The target was a response regulatory domain-containing protein from an unclassified Elusimicrobiota bacterium, and the sequence used may be just one domain of it. The binding site spanned two helical stretches and the loops beside them, mixing hydrophobic side chains with charged ones.

The target sequence: MEKKLLVIDDNDEYRGLMLQYFSGKGYIVDAVCSGRQGVEKALLGRPDIIILDAMMPRFSGVEVLRELQVDELTSSIPVLLVSGHAFDDGIKTLFCLEPNCADFLPKSADLAPLHRKIEECLSKW

The starting binder, a 123-residue nanobody: QVQLVESGGGLVQAGGSLRLSCAASGRTSSIYSMGWFRQAPGKERESVAAINLERGRTHYADSVKGRFTISRDNSKNTVYLQMNSLKPEDTAVYYCAALALRPSGSGGYDFYWGQGTQVTVSS

This is the structural model for those sequences.
């Protein structure tokens, strides 16, 4: 069964990188440029996992996390937060305090670590 | 603006207990989460515990699990850190921190820090 990945990120280059990489790995990839579009796509598309930019204008990643928790249709979808900002590991603990937040990772051009974390979340090992 | 004031630090014998308080004032309705951090001399600041104010979900550093408990009293805009079974290695300045969400339409975050309270655990 092909897995559905939703990418929510306002950075055009990162969305393009994600689309190319994960489509090449056999994922069904949907990518949107805003938090509001992200919530709508999660409700309609029912992705298996969401990759969410913490730092978006107008509707932040934490606000998206909270909105996804309100609706039973989306509250069980695991979310991986990502950020281009270098946060120390301690500060990250203030962001990822919802049941659906699985981890908070740095953005990188090397997507292999993110891919491994996605597989881990989907496998429940 | 949010202001954070810590209290409850002090000197205690190993095996003892202390309870830290962090009172928030100002635009407290914007606060998403609060937490405790600590910095021992010559070391980097590290996370100790964090709590989501609305839902109460918590996180603890491995070194304090089972000994420390973070809790909140939203009616007083205060979080607490109950520290039991204290060890000399818990000696540090303890800081309260808050993550606040900026008003709708901006999408940003603000971080606030208290001035810190000293905890000293003697053997």
């Amino acid at each position: 069964m092909e897995k559905k990945l939703l990418v929510i990120d306002d950075n055009d280059e990162y969305r393009g990188l994600m689309l190319q990489y994960f489509s090449g790995k056999g994922y069904i990839v949907d990518a949107v440029c805003s938090g509001r579009q992200g919530v709508e796509k999660a409700l309609l598309g029912r992705p298996d996992i969401i990759i969410l930019d913490a730092m978006m204008p107008r509707f932040s990643g934490v606000e998206v996390l909270r909105e996804l928790q309100v609706d039973e249709l989306t509250s069980s979808i695991p979310v991986l937060l990502v950020s281009g900002h270098a946060f120390d590991d301690g500060i990250k603990t203030l962001f990822c305090l919802e049941p659906n937040c699985a981890d908070f990772l740095p953005k990188s051009a090397d997507l292999a670590p993110l891919h491994r974390k996605i597989e881990e979340c989907l496998s429940k090992w | 603006q949010v202001q954070l004031v810590e209290s409850g630090g002090g000197l205690v014998q190993a095996g003892g207990s202390l309870r830290l308080s962090c009172a928030a004032s100002g635009r407290t309705s914007s606060i998403y989460s609060m937490g405790w951090f600590r910095q021992a001399p010559g070391k980097e600041r590290e996370s100790v515990a964090a709590i989501n104010l609305e839902r109460g979900r918590t996180h603890y550093a491995d070194s304090v699990k089972g000994r420390f408990t973070i809790s909140r009293d939203n009616s007083k805009n205060t979080v607490y850190l109950q520290m039991n079974s204290l060890k000399p290695e818990d000696t540090a300045v303890y800081y309260c921190a808050a993550l606040a969400l900026r008003p709708s339409g901006s999408g940003g975050y603000d971080f606030y820090w208290g001035q810190g309270t000293q905890v000293t655990v003697s053997s």

All structures and binding outcomes here were computed predictions, not measurements. Residues are numbered sequentially along each chain, not by an antibody scheme.

At the start, the binder's CDR3 loop lay against target Met55, Val62, Leu94 and Phe95. CDR1 and CDR2 met around target Leu97 and Glu98, while the framework covered target Gly90 and Ile91. Each variant was made from the best design so far, called the working design, and compared with it.

Per the model, Arg57Lys with Phe111Tyr probably did not alter affinity for the target. In CDR2, lysine rested on target Leu97, Glu98 and Pro99 as arginine had, adding a hydrogen bond to the Glu98 backbone. In CDR3, tyrosine kept phenylalanine's contacts with target Phe87, Ile91 and Phe95. Both swaps preserved much of the original chemistry, and neither was kept.

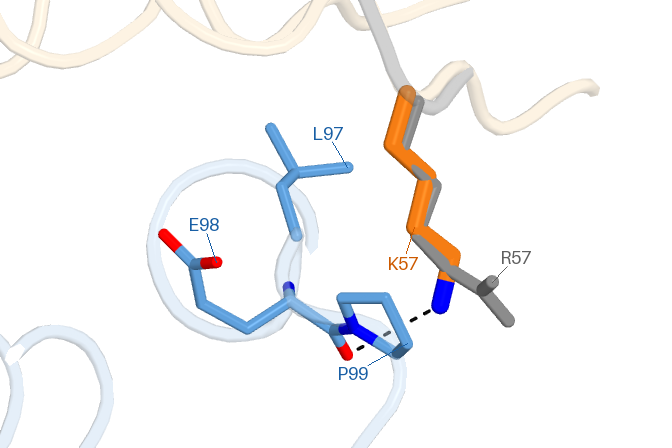
Arg57Lys beside target Leu97, Glu98 and Pro99, with the old side chain in gray, the new one in orange and target residues in blue. The close-ups each come from a single predicted structure, whose polar contacts are dashed; the text counts only contacts that most of the models share.

Following Ser104Gly, the binder was predicted to bind as strongly as before. This CDR3 position made no lasting contact with the target as either residue, so the serine hydroxyl probably had little to offer. The working design stayed as it was.

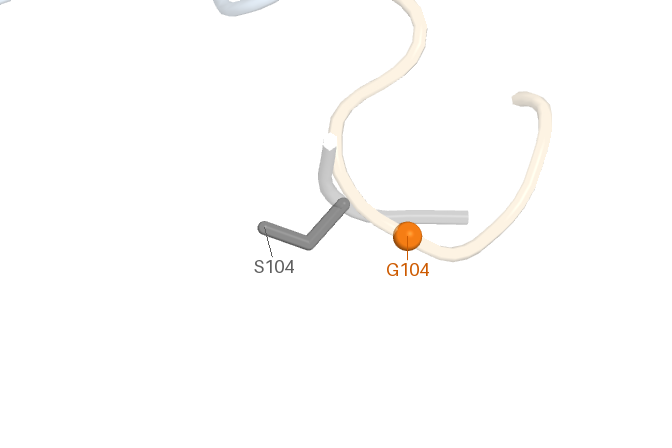
Ser104Gly, with no target residue near enough to draw.

The predicted outcome for Gly107Asn with Tyr109Trp, both in CDR3, was a large loss. Tyrosine had hydrogen-bonded to the backbone of target Ala54, Gly61 and Val62 while nestling against Met55, Ser60, Val62 and Phe95. Tryptophan kept only the Ala54 bond and the Met55 and Phe95 contacts, and asparagine settled against target Pro57. The bulkier ring, lacking a hydroxyl, may have fitted poorly, though the paired swaps left the blame uncertain. Both were dropped.

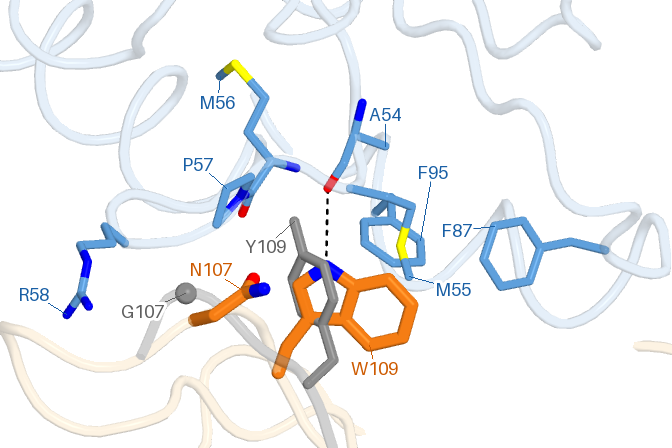
Tyr109Trp and Gly107Asn among target residues including Ala54, Met55, Pro57 and Phe95.

The variant combining Glu54Leu and Arg57Tyr in CDR2 probably bound better, according to the model. Leucine gave up glutamate's salt bridge to target Arg66 and only grazed that residue. Tyrosine covered the same target Leu97, Glu98 and Pro99 that arginine had, and binder Arg55 lost its salt bridge to target Glu98. These contacts did not readily explain a gain. An aromatic ring may have suited the leucine and proline surface, but neither swap was tested alone. Both entered the working design.

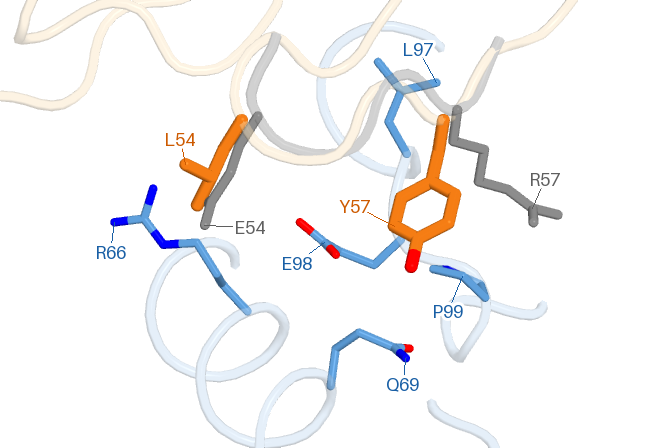
Arg57Tyr and Glu54Leu with target Arg66, Gln69, Leu97, Glu98 and Pro99.

The call for Tyr57Thr with Leu99Val was that predicted binding went sharply down. Threonine reached only target Leu97, leaving Glu98 and Pro99, although binder Arg55 regained its salt bridge to target Glu98. In CDR3, valine still touched target Leu94 and Phe95. Both new side chains were shorter and branched close to the backbone, so either could have loosened the fit. Neither was retained.

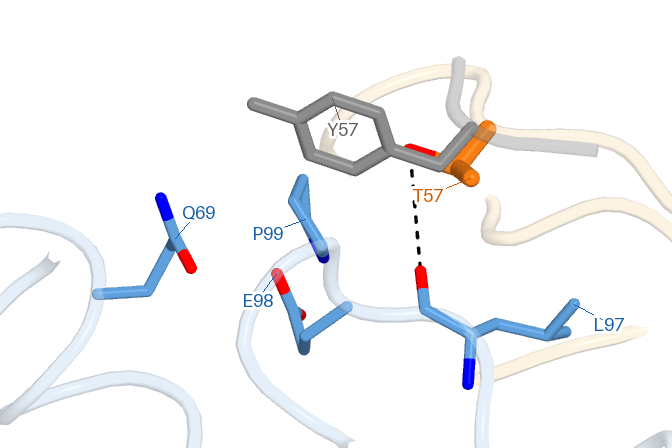
Tyr57Thr near target Gln69, Leu97, Glu98 and Pro99.

Per the model, Ala50Ser probably left affinity unchanged. This CDR2 alanine had leaned on target Leu97, whereas serine hydrogen-bonded to the backbone of target Thr93. Exchanging a small hydrophobic contact for a polar one seemed an even trade, and alanine stayed.

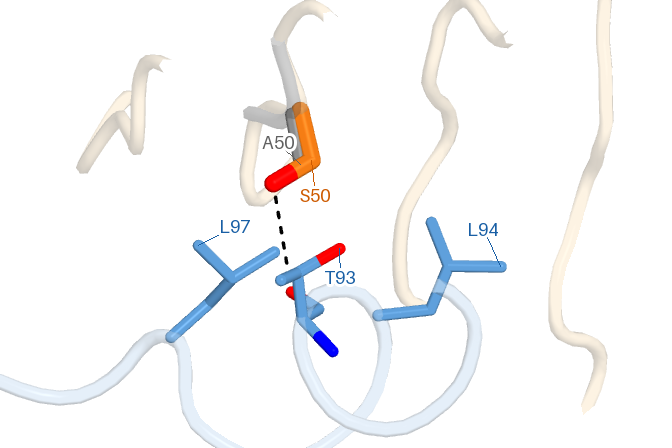
Ala50Ser beside target Thr93, Leu94 and Leu97.

Following Gly107Gln, the binder was expected to hold the target about as tightly as before. Glycine had only skimmed the target loop around Pro57. Glutamine lay against target Met55 and Pro57 and hydrogen-bonded to the Met55 backbone, while binder Asn52 lost its bond to the backbone of target Leu97. The new contacts brought no apparent net benefit, and the swap was set aside.

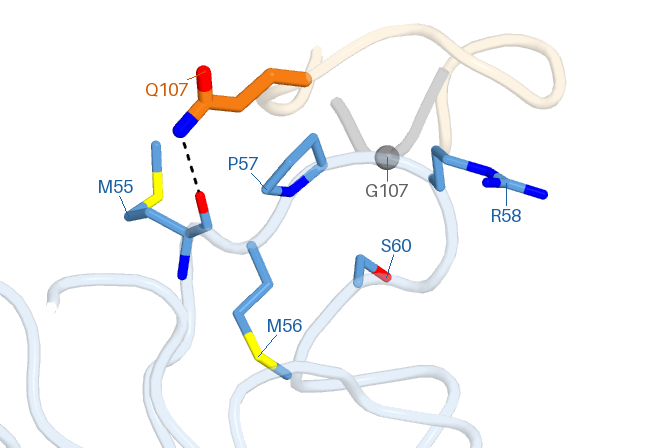
Gly107Gln alongside target Met55, Met56, Pro57, Arg58 and Ser60.

Against the working design, the computed outcome for Leu99Thr was a large loss. Leucine had bridged target Leu94 and Phe95, but threonine reached only Phe95. Binder Asn52 also lost its bond to the target Leu97 backbone, though that had happened with Gly107Gln without an overall penalty. A short, polar side chain was probably a poor cover for this greasy patch, and leucine remained.

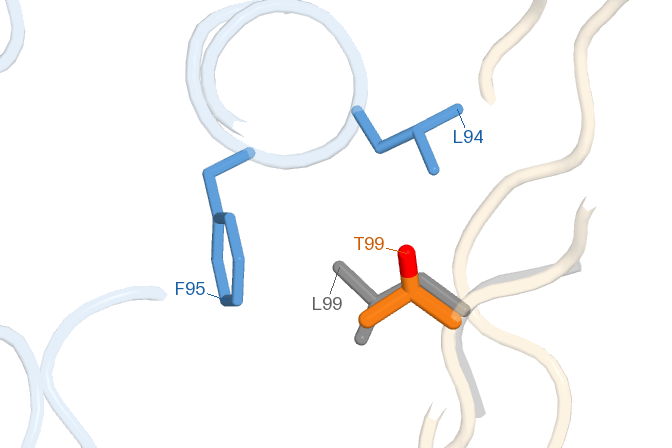
Leu99Thr facing target Leu94 and Phe95.

The His59Asn variant probably bound about equally well in the model. In the working design this CDR2 histidine only brushed target Thr93 and Leu97, and asparagine brushed Leu97 alone. There seemed to be little at stake, and histidine was kept.

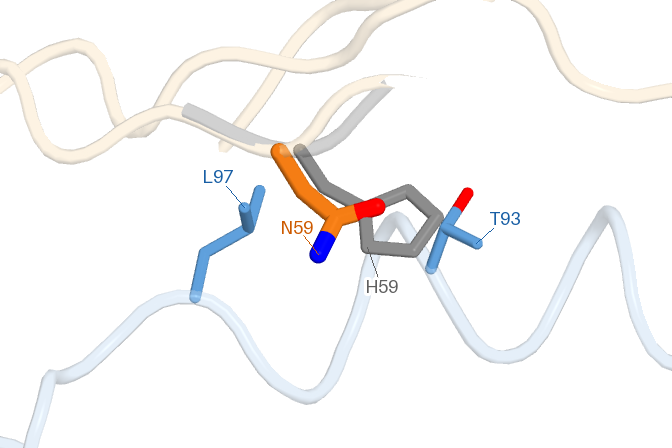
His59Asn near target Thr93 and Leu97.

For Ile51Val, the call was that predicted binding stayed flat. Either side chain at this CDR2 position made only glancing contact with target Leu97, so trimming a carbon likely made little difference to the interface. The swap was not carried forward.

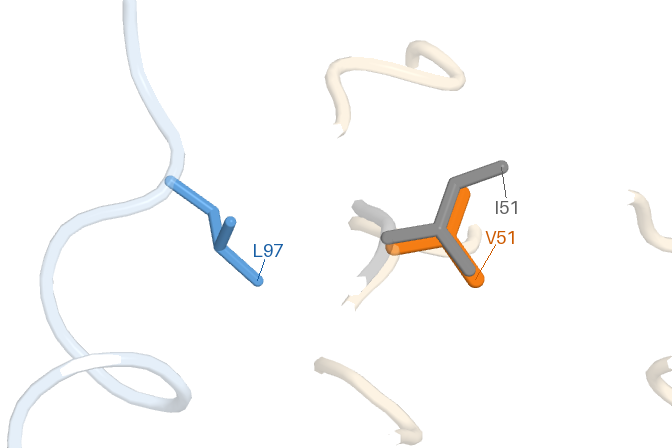
Ile51Val with target Leu97.

Per the model, Asn52Glu probably boosted affinity. This CDR2 asparagine had hydrogen-bonded to target Glu98 and the Leu97 backbone. Glutamate rested against both residues and formed a salt bridge with target Arg66, the partner that binder position 54 had given up earlier. It also brought a negative charge close to target Glu98, but the attraction apparently outweighed the repulsion. Nearby, binder Tyr32 gained contact with target Arg66, and binder Tyr57 with target Gln69. Glu52 joined the working design.

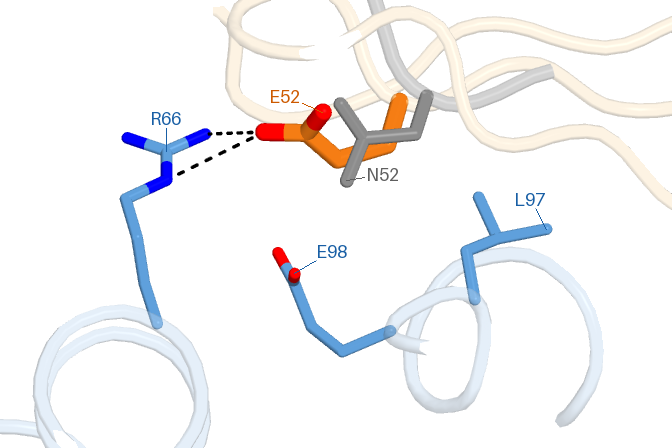
Asn52Glu among target Arg66, Leu97 and Glu98.

Following Ala50Ile with Phe111Tyr, the binder was predicted to bind much more weakly. Isoleucine reached target Leu94 as well as Leu97, and tyrosine kept phenylalanine's partners. Among several shifts elsewhere, binder Ser47 lost its hydrogen bond to target Thr93, and binder Leu54 and Tyr57 slipped off target Arg66 and Gln69, respectively. Phe111Tyr had appeared in a harmless pair earlier, so crowding by isoleucine was the likelier cause, though it was never isolated. Both swaps were discarded.

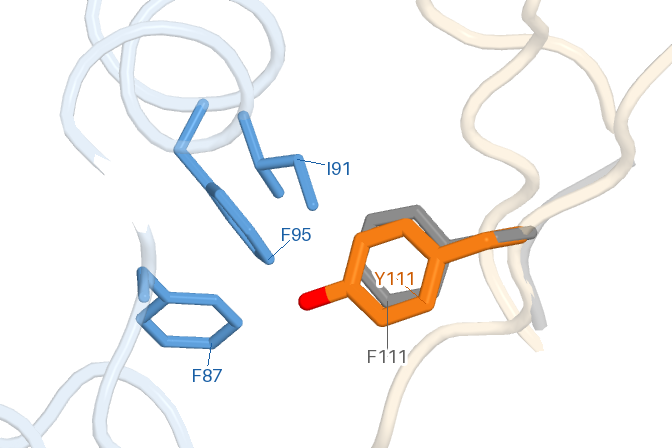
Phe111Tyr against target Phe87, Ile91 and Phe95.

The modelled outcome for Arg55Pro was a loss. The arginine had only grazed target Val70, and proline only grazed target Glu98, so direct contacts explained little. However, binder Tyr32 lost its hydrogen bond to target Glu98, and binder Leu54 traded its packing against target Arg66 for a backbone hydrogen bond. Proline restricts the backbone and may have reshaped CDR2. Arginine stayed.

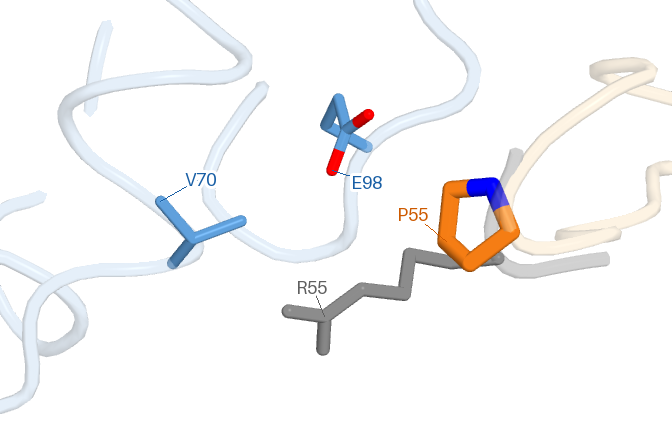
Arg55Pro near target Val70 and Glu98.

The Gly107Arg variant probably bound better, by the model's estimate. Where glycine had hardly met the target, arginine lay along target Met55 and Pro57, hydrogen-bonded to the Met55 backbone and formed a salt bridge with target Asp10. Glutamine had made the same Met55 and Pro57 contacts in an earlier working design without a gain, which suggested that the charge pair made the difference. Arg107 was adopted.

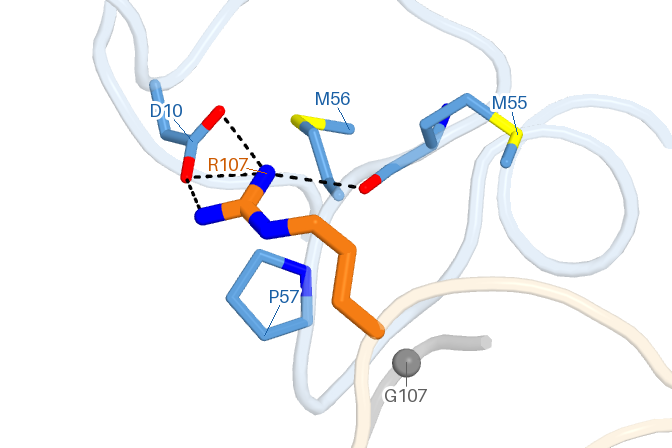
Gly107Arg with target Asp10, Met55, Met56 and Pro57, the old binder laid onto the new pose.

Per the model, Leu53Met probably had no effect on affinity. Although it sat between two interface residues in CDR2, neither leucine nor methionine held a steady contact with the target. The working design kept leucine.

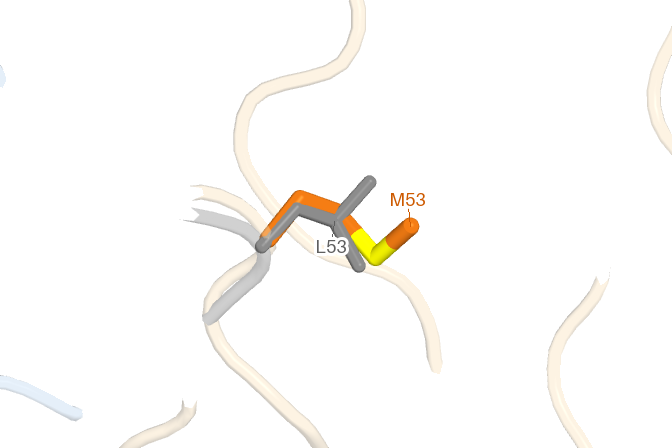
Leu53Met, with no target residue within drawing range.

Following Glu52Asn, which restored the starting residue, the binder was expected to bind more weakly. Asparagine touched target Leu97 and hydrogen-bonded to target Glu98, removing the close pairing of negative charges but also the salt bridge to target Arg66. The reversal supported the idea that this bridge was worth the repulsion, and glutamate stayed.

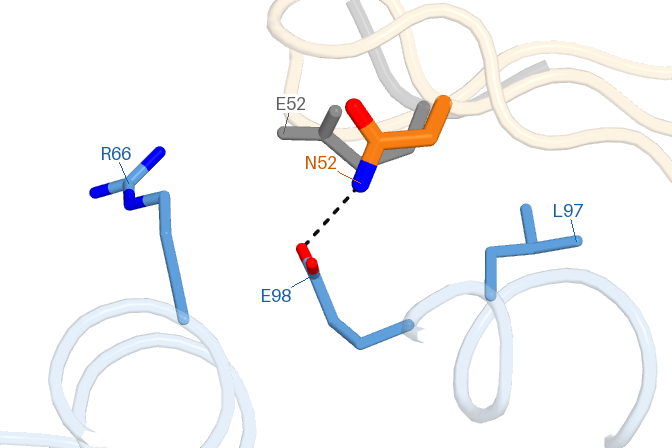
Glu52Asn among target Arg66, Leu97 and Glu98.

The call for Leu99Pro with Gly105Met, both in CDR3, was that predicted binding fell steeply. Proline still touched target Leu94 and Phe95, while methionine found no lasting contact where glycine had skimmed target Pro57 and Arg58. Hydrogen bonds disappeared across the interface: binder Tyr32 to target Glu98, binder Ser47 to target Thr93, and binder Tyr109 to the target Ala54 backbone. Adding a proline or removing a flexible glycine could each have distorted the loop, and neither swap was kept.

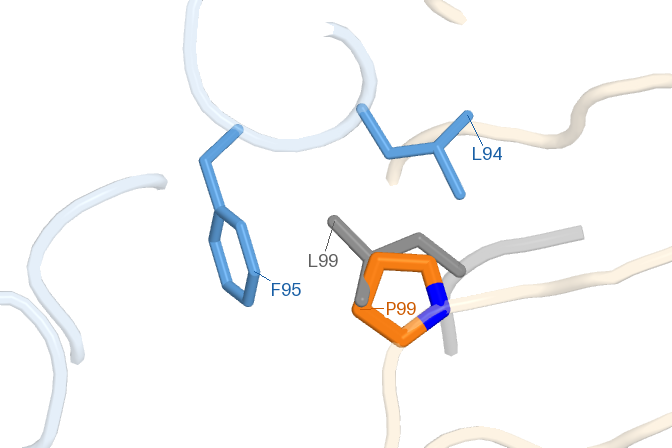
Leu99Pro facing target Leu94 and Phe95.

The best design overall carried Asn52Glu, Glu54Leu, Arg57Tyr and Gly107Arg. It was predicted to bind far better than the starting nanobody, and its interface was modelled with confidence.

The final sequence: QVQLVESGGGLVQAGGSLRLSCAASGRTSSIYSMGWFRQAPGKERESVAAIELLRGYTHYADSVKGRFTISRDNSKNTVYLQMNSLKPEDTAVYYCAALALRPSGSRGYDFYWGQGTQVTVSS

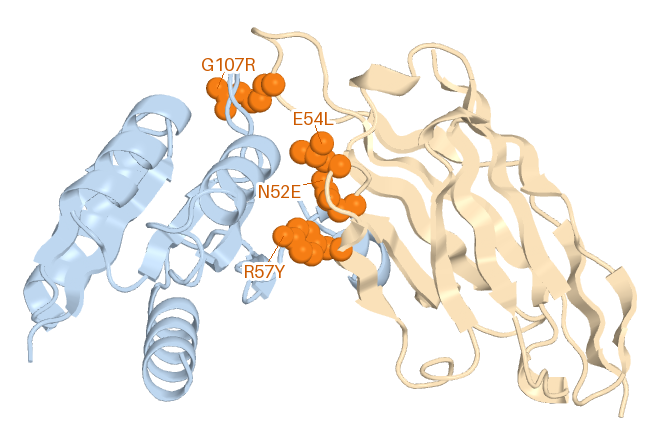
The whole final complex, with the target in pale blue, the binder in pale orange and the side chains that differ from the start as orange spheres.

Taken together, the predictions favored a binder that covered the target's hydrophobic patch and paired with the charges around it. Binder Leu99 sat on target Leu94 and Phe95, with binder Phe37, Phe111 and Trp113 along the same helix, while binder Tyr109 combined ring packing with hydrogen bonds to the target backbone. The clearest individual gains came from an acidic side chain at binder position 52, facing target Arg66, and a long basic one at 107, reaching target Asp10. Leucine at binder position 54 and aromatic tyrosine at 57 were favored as a pair.

Modest swaps at binder positions 51, 53, 59 and 104 made little predicted difference, and position 50 accepted either alanine or serine. The predictions disfavored proline at binder position 55 and every variant that replaced Leu99. Variants carrying tryptophan at 109, isoleucine at 50 or threonine at 57 also fared badly, so those side chains looked best avoided, with the caution that each was tested only alongside another swap.